# An antibody Fv against a PadR family regulator

The target is a PadR family transcriptional regulator from Dactylosporangium: MTTDDPPALSTAGLHVLLALGDGPRHGYAIMQAVAAESAGTVQLGPTTLYRTLRTLHDAGLVSEIAHDDPAGDARRRYYQITDAGRRAAGAQLRRLQTLIDIARTKRLIHPGLA

The starting Fv, numbered sequentially along each chain, is: VH: QVQLQQSRAELARPGASVKMSCKASGYGSAWYRMQWVKQRPGQALEWIGYIVPADGNTKNNQKFKDKATLTADKSSSTAYMQLSSLTSDDSAVYYCARKQDNDEYWGQGTTLTVSS VL: DIVLTQSPAILSVTPGDSVSLSCRASQSVDDDLHWYQQRSHESPRLLITYANERASGIPSRFSGNGSGTDFTLNINSVETEDFGMYFCQQSFLGLSTFGGGTKLEIK

This is the structural model for those sequences.
């Protein structure tokens, strides 16, 4: 048994962590990745995105980094997934896999279509 | 609900070290960031830093980088702060705090008195 | 090294007055600005987070506004329980600082 269970992830939370799985992204890039990776079924506006990021950050699942520009006044706030975030995403995906297995047993998913 | 219980008051001599604790209870206790804050009598709050117990990740105020060391034991949901090379300026109340959603939970404070 | 400057240092008011407390940041902190109340001999209490979101259980007479560098805490119709210290805190990029505080005291 793990020493503590990861916080439960909302649908938005899981997709944000997935969007950060291969590297840091700024907010607009996260929105684009979530839309693309969900085939448009999850589309986060700025308000929902930043509330999701705050929740993930408070739980230690993402961190913030600055992308310094020596020549400019503008900084972009980038987000990155933490080791804790990777474990939380993995735990959530394993829970979803269990639900898929149950659905096959109950014939909600036809066995030949997997 | 979340409750933060801090260790008892400390009396120490200059040059010594002390280690104080903050134990969190409630759901998600091993994951949420734990901050540490200093307050000398009658003065403003000073942010020391935070730790994420789940992975040990920290961020520290540069002023305290050689003074305070933050650690955690996620299995007991306890965060620790060690203060080294104590001086009279280290006499203060030290708080731990945790933000969770739009709520924030504070420990009762640990009073440290450094005197000869 | 983001410095938060709170003003005024002291506000002397009569219960029922409405007041505004200022917090100015030395550089933009977006909306990562939080307000705390501290009564004598108590732990700090979060009032407003992210510039304008009330914490759970905080009365509606407390409100916050601002973004970037200039932030305000408003207390409409001060009650006797509201006297004490008020601090702002920024948490931009995970590094935090507190302001010097405003003391709200009875006139």
């Amino acid at each position: 048994m793990t020493t503590d269970d990861p916080p439960a992830l909302s649908t938005a939370g899981l997709h944000v962590l997935l969007a950060l799985g291969d590297g840091p992204r700024h907010g607009y890039a996260i929105m684009q990745a979530v839309a693309a990776e969900s085939a448009g079924t999850v589309q986060l506006g700025p308000t929902t995105l930043y509330r999701t990021l705050r929740t993930l950050h408070d739980a230690g699942l993402v961190s913030e980094i600055a992308h310094d520009d020596p020549a400019g006044d503008a900084r972009r706030r980038y987000y990155q997934i933490t080791d804790a975030g990777r474990r939380a995403a993995g735990a959530q995906l394993r829970r979803l896999q269990t639900l898929i297995d149950i659905a096959r047993t109950k014939r909600l998913i036809h066995p030949g279509l997997a | 609900q979340v409750q933060l219980q801090q260790s008892r008051a400390e009396l120490a001599r200059p040059g010594a070290s002390v280690k104080m604790s903050c134990k969190a209870s409630g759901y998600g206790s091993a994951w949420y960031r734990m901050q540490w804050v200093k307050q000398r009598p009658g003065q403003a709050l000073e942010w020391i830093g935070y730790i994420v117990p789940a992975d040990g990740n920290t961020k520290n105020n540069q002023k305290f980088k050689d003074k305070a060391t933050l650690t955690a034991d996620k299995s007991s949901s306890t965060a620790y702060m060690q203060l080294s090379s104590l001086t009279s300026d280290d006499s203060a109340v030290y708080y731990c705090a945790r933000k969770q959603d739009n709520d924030e939970y504070w420990g009762q404070g640990t009073t440290l008195t450094v005197s000869s | 090294d983001i410095v938060l400057t709170q003003s005024p240092a002291i506000l002397s008011v009569t219960p029922g007055d409405s007041v505004s407390l200022s917090c100015r940041a030395s550089q933009s902190v977006d909306d990562d600005l939080h307000w705390y109340q501290q009564r004598s001999h108590e732990s700090p209490r979060l009032l407003i987070t992210y510039a304008n979101e009330r914490a759970s259980g905080i009365p509606s007479r407390f409100s916050g506004n601002g973004s970037g560098t200039d932030f305000t805490l408003n207390i409409n119709s001060v009650e006797t329980e509201d006297f004490g210290m008020y601090f702002c805190q920024q948490s931009f990029l995970g590094l935090s600082t507190f302001g010097g505080g405003t003391k709200l005291e009875i006139k």

All structures and changes in binding here are computed predictions, not measurements.

## The heavy-chain CDR-H1 and CDR-H2 loops

Problem: Heavy-chain Gly28, in CDR-H1, makes no consistent contact with the target. Is the G28S variant predicted to lose affinity?

Solution: Yes, a great deal, and the model finds no reliable pose for it. Contacts do not explain this; the loop may need a backbone shape that glycine adopts more easily. The starting design remains the parent.

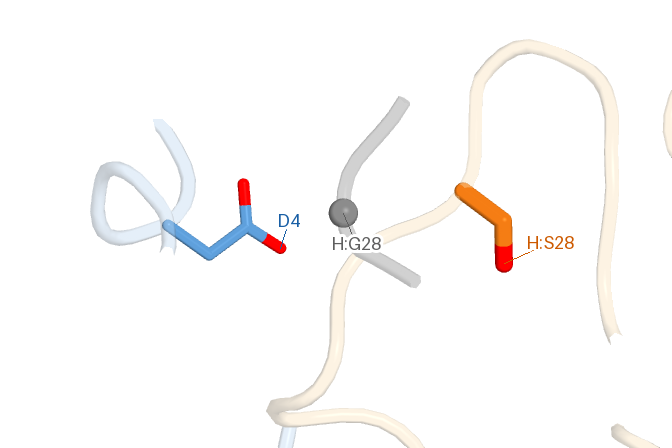
Heavy-chain G28S, overlaid on the parent's pose near target Asp4, with the old side chain gray, the new one orange and target residues blue. Throughout, dashed lines are the polar contacts of just the one model drawn; the discussion ignores those that don't recur across predictions.

Problem: Heavy-chain Arg33 lies against target His57, hydrogen bonds to its side chain and backbone, and shares a backbone hydrogen bond with target Asp58. Is R33D worth pursuing?

Solution: No, it is predicted to bind far worse, with no dependable pose. Aspartate probably lacks the reach for these contacts, and it brings negative charge near target Asp58.

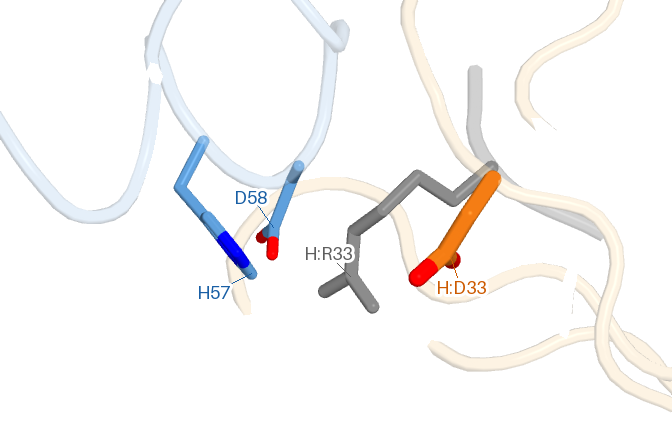
Heavy-chain R33D, overlaid on the parent's pose beside target His57 and Asp58.

Problem: Heavy-chain Ala54, in CDR-H2, hydrogen bonds through its backbone to target Arg87. If A54W were made, would binding suffer?

Solution: No, predicted binding holds about steady. Tryptophan rests against target Asp4, Ala84 and Arg87 and bonds to the Asp4 backbone, but the original hydrogen bond is gone. These changes may cancel, and the parent keeps alanine.

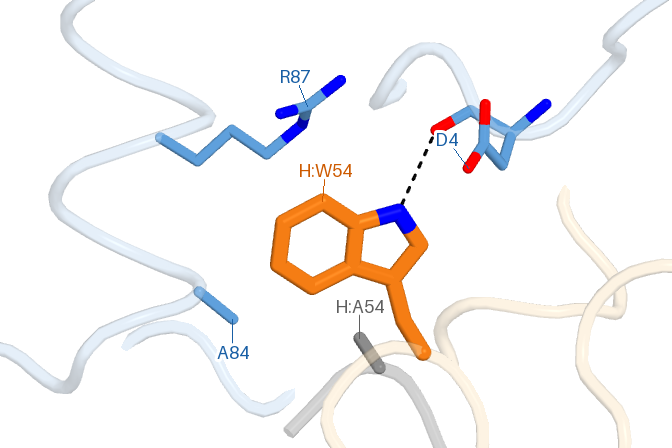
Heavy-chain A54W with target Asp4, Ala84 and Arg87.

Problem: Heavy-chain Trp31 nestles against target Asp5, Pro6, Pro7, Leu61 and Ala84, and hydrogen bonds to the Asp5 backbone. In which direction does W31Y push binding?

Solution: Upward, in the prediction, and this design becomes the parent. Tyrosine gives up the hydrogen bond but keeps the packing, while heavy-chain Tyr27 gains contact with target Pro7. The smaller ring may fit this largely nonpolar patch more comfortably.

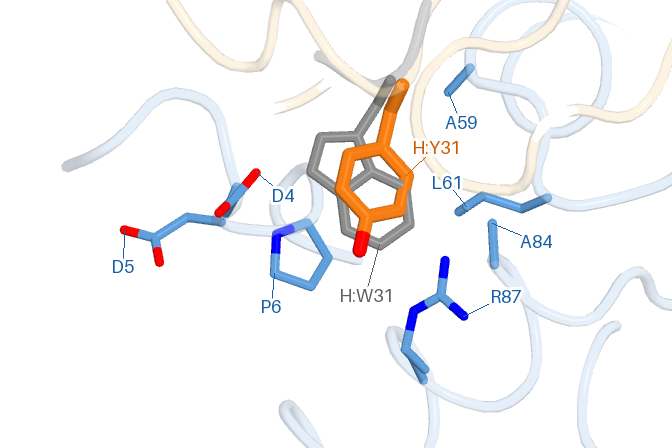
Heavy-chain W31Y among target Asp5, Pro6, Leu61 and Ala84.

Problem: In this parent, heavy-chain Arg33 holds target His57 and Asp58 and also bonds to the target Val62 backbone. What consequence does R33S have?

Solution: Predicted binding becomes much weaker, and no convincing pose emerges. Serine is neutral, so repulsion cannot explain both replacements. Arginine's length and multiple hydrogen bond donors are probably what matter.

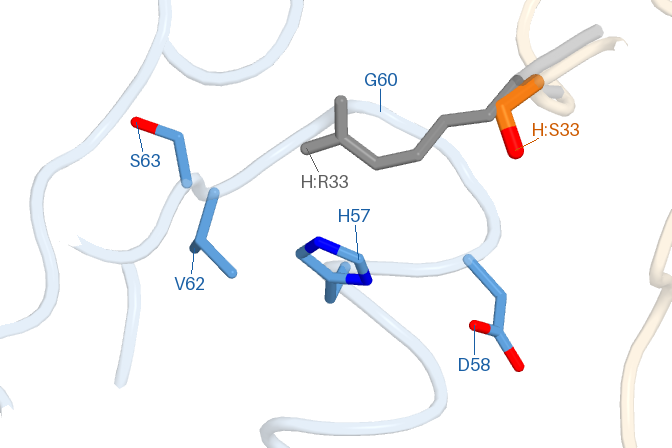
Heavy-chain R33S near target His57, Asp58 and Val62.

Problem: Heavy-chain Tyr31 covers the patch around target Pro6, Pro7 and Leu61. Does the Y31N variant lose affinity?

Solution: Yes, the predicted loss is large, and the model cannot place the Fv with confidence. Small, polar asparagine presumably cannot replace the broad face that an aromatic ring offers to proline and leucine.

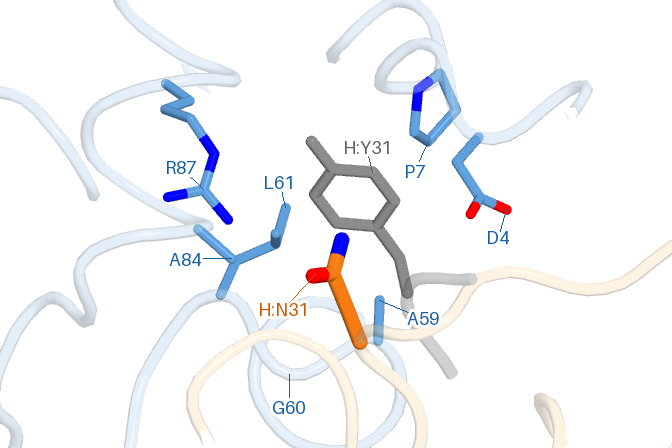
Heavy-chain Y31N near target Pro7, Leu61 and Ala84.

Problem: Heavy-chain Lys59, in CDR-H2, only grazes target Glu64. Is K59L worth pursuing?

Solution: No, it is predicted to bind worse. Leucine makes no lasting contact, and heavy-chain Tyr27 loses target Pro7 while heavy-chain Asp55 loses its bond to the target Ala84 backbone. Lysine's attraction to the glutamate may help position the Fv, so it stays.

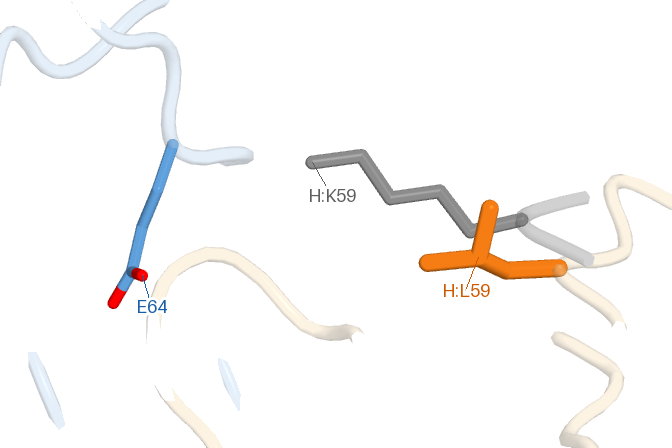
Heavy-chain K59L beside target Glu64.

## The light-chain CDR-L3 loop

Problem: Light-chain Phe92 lies against Arg77, on a target strand. If F92W were made, would binding suffer?

Solution: No, it is predicted to improve, and this design becomes the parent. Tryptophan meets the same arginine, so no new partner explains the gain. Its larger, electron-rich ring may make a better cation–π contact.

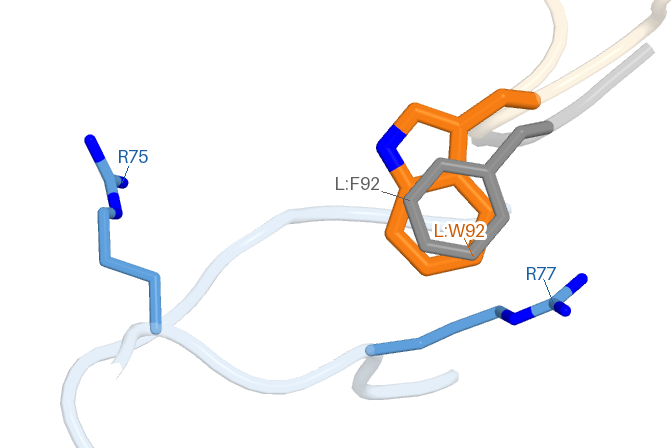
Light-chain F92W with target Arg75 and Arg77.

## Around the target's N-terminus and Arg54

Problem: Heavy-chain Gly28 now brushes target Thr2, Thr3 and Asp5. In which direction does G28S push binding in this parent?

Solution: Downward, by prediction, so glycine stays. Serine only skims target Met1 and Thr3. Light-chain Tyr50 gains a hydrogen bond to target Asp58, but heavy-chain Arg33 loses its backbone bond to that residue and heavy-chain Lys74 leaves target Asp4. A change in loop shape could explain such scattered effects.

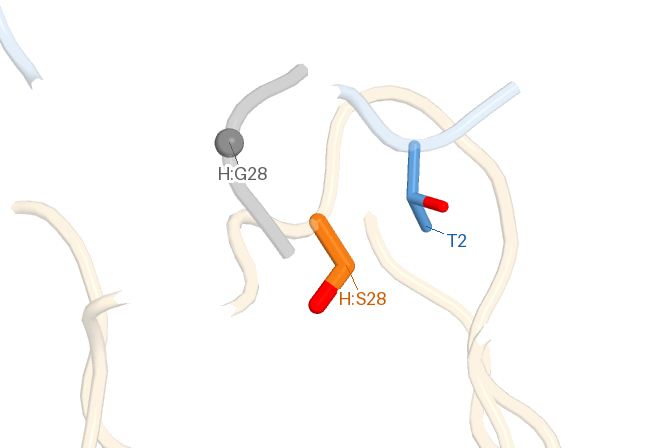
Heavy-chain G28S near target Thr2, with the parent overlaid on the new pose.

Problem: Light-chain Tyr50, in CDR-L2, rests against Arg54 on a target helix. What consequence does Y50L have?

Solution: Modelled binding becomes weaker, and tyrosine is retained. Leucine still touches the arginine, but heavy-chain Lys99 loses its salt bridge to target Asp58, although heavy-chain Ser77 gains a hydrogen bond to target Thr3. A flat aromatic ring probably suits arginine better than a branched aliphatic group does.

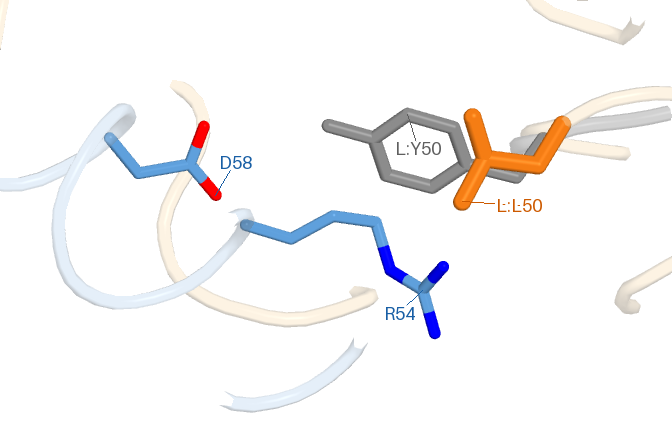
Light-chain Y50L with target Arg54 and Asp58.

Problem: Heavy-chain Ala54 still has its backbone bond to target Arg87. Does the A54I variant lose affinity?

Solution: No, predicted affinity is roughly preserved, and the parent is unchanged. Isoleucine and heavy-chain Tyr31 both pick up target Asp4, but the Arg87 bond goes, as do the contacts of heavy-chain Asp55 with target Ala84 and heavy-chain Lys74 with target Asp4. Extra bulk again seems merely to exchange contacts.

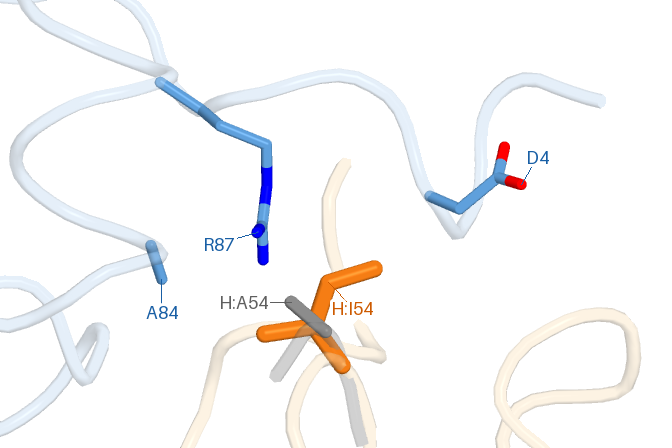
Heavy-chain A54I with target Asp4, Ala84 and Arg87.

## The light chain at target Arg77

Problem: Light-chain Asp30 forms a salt bridge with target Arg77, and light-chain Trp92 lies against the same residue. Is the combination of D30Y and W92D worth pursuing?

Solution: No, it is predicted to bind far worse. The new Asp92 pairs with target Arg77, but Tyr30 hardly reaches target Arg75 or Arg77. Light-chain Glu53 gains a salt bridge to target Arg51, while light-chain Asp32 loses its own to Arg77 and heavy-chain Lys59 and Asp55 also lose contacts. The placement of ring and charge seems important, though neither substitution can be blamed individually.

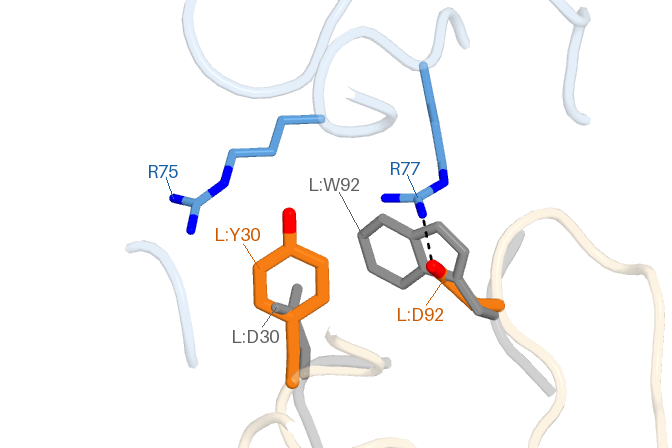
Light-chain D30Y and W92D near target Arg75 and Arg77, with the parent overlaid on the new pose.

## The heavy-chain loops

Problem: Heavy-chain Tyr31 now adds a backbone hydrogen bond with target Gly60 to its packing. If Y31W were made, would binding suffer?

Solution: Yes, the model expects it to, so tyrosine stays. Tryptophan covers the same patch and bonds to the backbones of target Asp4 and Asp5, but loses the Gly60 bond. Heavy-chain Arg33 trades its bond to target Val62 for a salt bridge with target Asp58. As before, ring fit appears to outweigh extra hydrogen bonds.

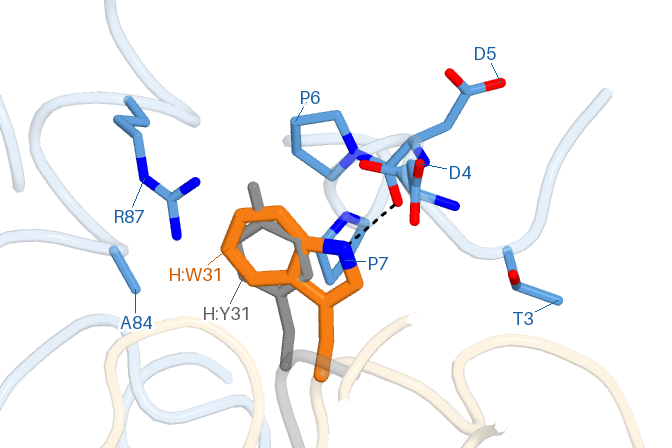
Heavy-chain Y31W against target Asp4, Asp5, Pro6 and Pro7.

Problem: Heavy-chain Ala54 bonds to target Arg87, while heavy-chain Gln100, in CDR-H3, lightly touches target Asp58. In which direction do A54F and Q100I together push binding?

Solution: Upward, as computed, and both enter the parent. Phe54 settles against target Ala84 and Arg87, while Ile100 remains marginal. Heavy-chain Tyr31 gains a hydrogen bond to target Arg87, heavy-chain Arg33 exchanges its target Val62 bond for the Asp58 salt bridge, and heavy-chain Asp55 stops packing against target Ala84. The new ring may help, but tryptophan here brought no predicted gain, and neither substitution is tested alone.

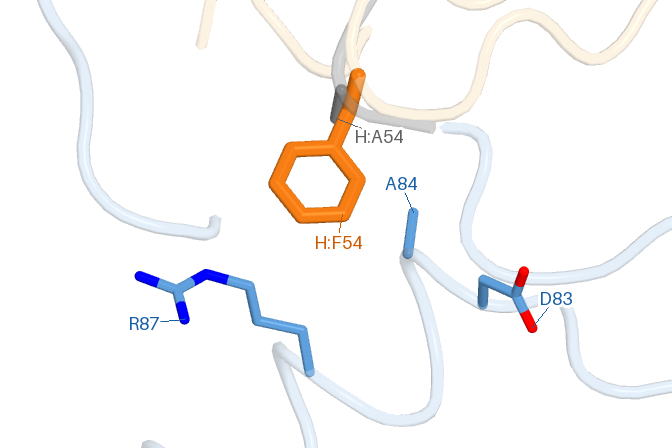
Heavy-chain A54F with target Asp83, Ala84 and Arg87.

Problem: In this parent, heavy-chain Gly28 has no persistent target contact. What consequence does G28S have here?

Solution: Predicted binding becomes weaker, and glycine is kept. Serine just reaches target Thr3. Heavy-chain Tyr31 and Arg33 regain bonds to the backbones of target Gly60 and Val62, respectively, but Arg33 loses its salt bridge. A predicted loss in three different parents suggests that the loop itself prefers glycine.

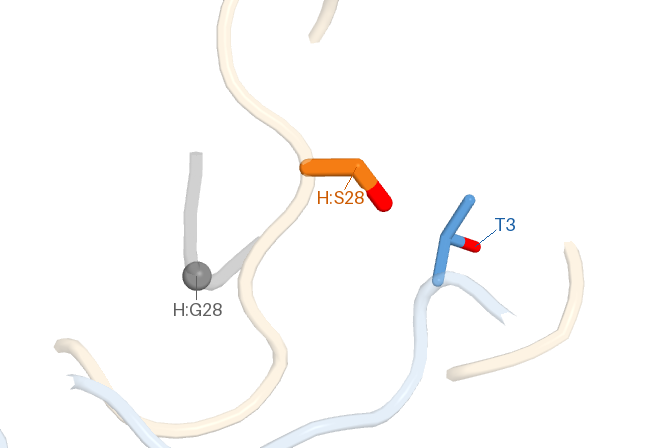
Heavy-chain G28S near target Thr3, with the parent overlaid on the new pose.

## The light-chain CDR-L1 loop

Problem: Light-chain Asp32 forms a salt bridge with target Arg77 but sits near the like-charged target Glu64. Does the D32Y variant lose affinity?

Solution: Yes, affinity is predicted to fall, and the parent stands. Tyrosine lies against target Arg77 and hydrogen bonds to it and to target Tyr79, while heavy-chain Tyr31 regains its bond with target Gly60. However, the salt bridge disappears, as does the backbone bond from light-chain Leu93 to target Glu64. These apparently matter more than relieving the repulsion.

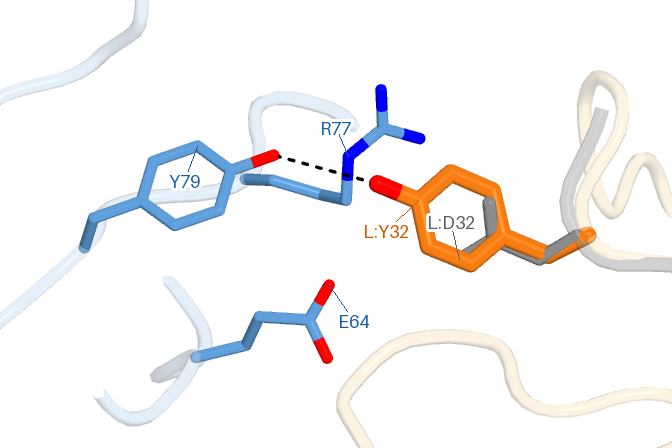
Light-chain D32Y with target Glu64, Arg77 and Tyr79.

## What the target wants

The best design carries heavy-chain W31Y, A54F and Q100I with light-chain F92W. It is predicted to bind far better than the start, with moderate confidence in the modelled interface.

Its sequence is: VH: QVQLQQSRAELARPGASVKMSCKASGYGSAYYRMQWVKQRPGQALEWIGYIVPFDGNTKNNQKFKDKATLTADKSSSTAYMQLSSLTSDDSAVYYCARKIDNDEYWGQGTTLTVSS VL: DIVLTQSPAILSVTPGDSVSLSCRASQSVDDDLHWYQQRSHESPRLLITYANERASGIPSRFSGNGSGTDFTLNINSVETEDFGMYFCQQSWLGLSTFGGGTKLEIK

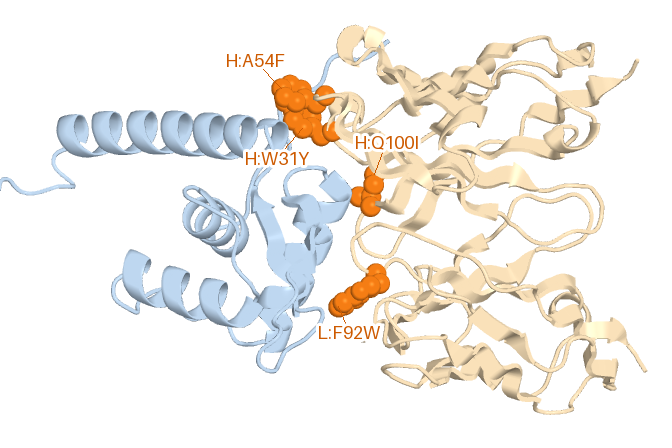
The final complex, with the target pale blue, the binder pale orange and side chains that differ from the start as orange spheres.

On the heavy chain, the predictions favor an aromatic at position 31, tyrosine over tryptophan, against target Pro6, Pro7 and Leu61. They favor long, positive Arg33 at target His57 and Asp58, Lys59 near target Glu64, and glycine at position 28. Position 54 tolerates large hydrophobic side chains, with phenylalanine favored in combination with Ile100.

On the light chain, they favor meeting target arginines with rings and acids: Trp92, Asp30 and Asp32 around Arg77, and Tyr50 at Arg54, beside the untested Glu53 salt bridges.

They argue against short polar side chains at heavy-chain 31 and 33, serine at heavy-chain 28, and leucine at heavy-chain 59 or light-chain 50. They also disfavor giving up the light-chain Asp32 salt bridge or swapping the ring and acid around target Arg77.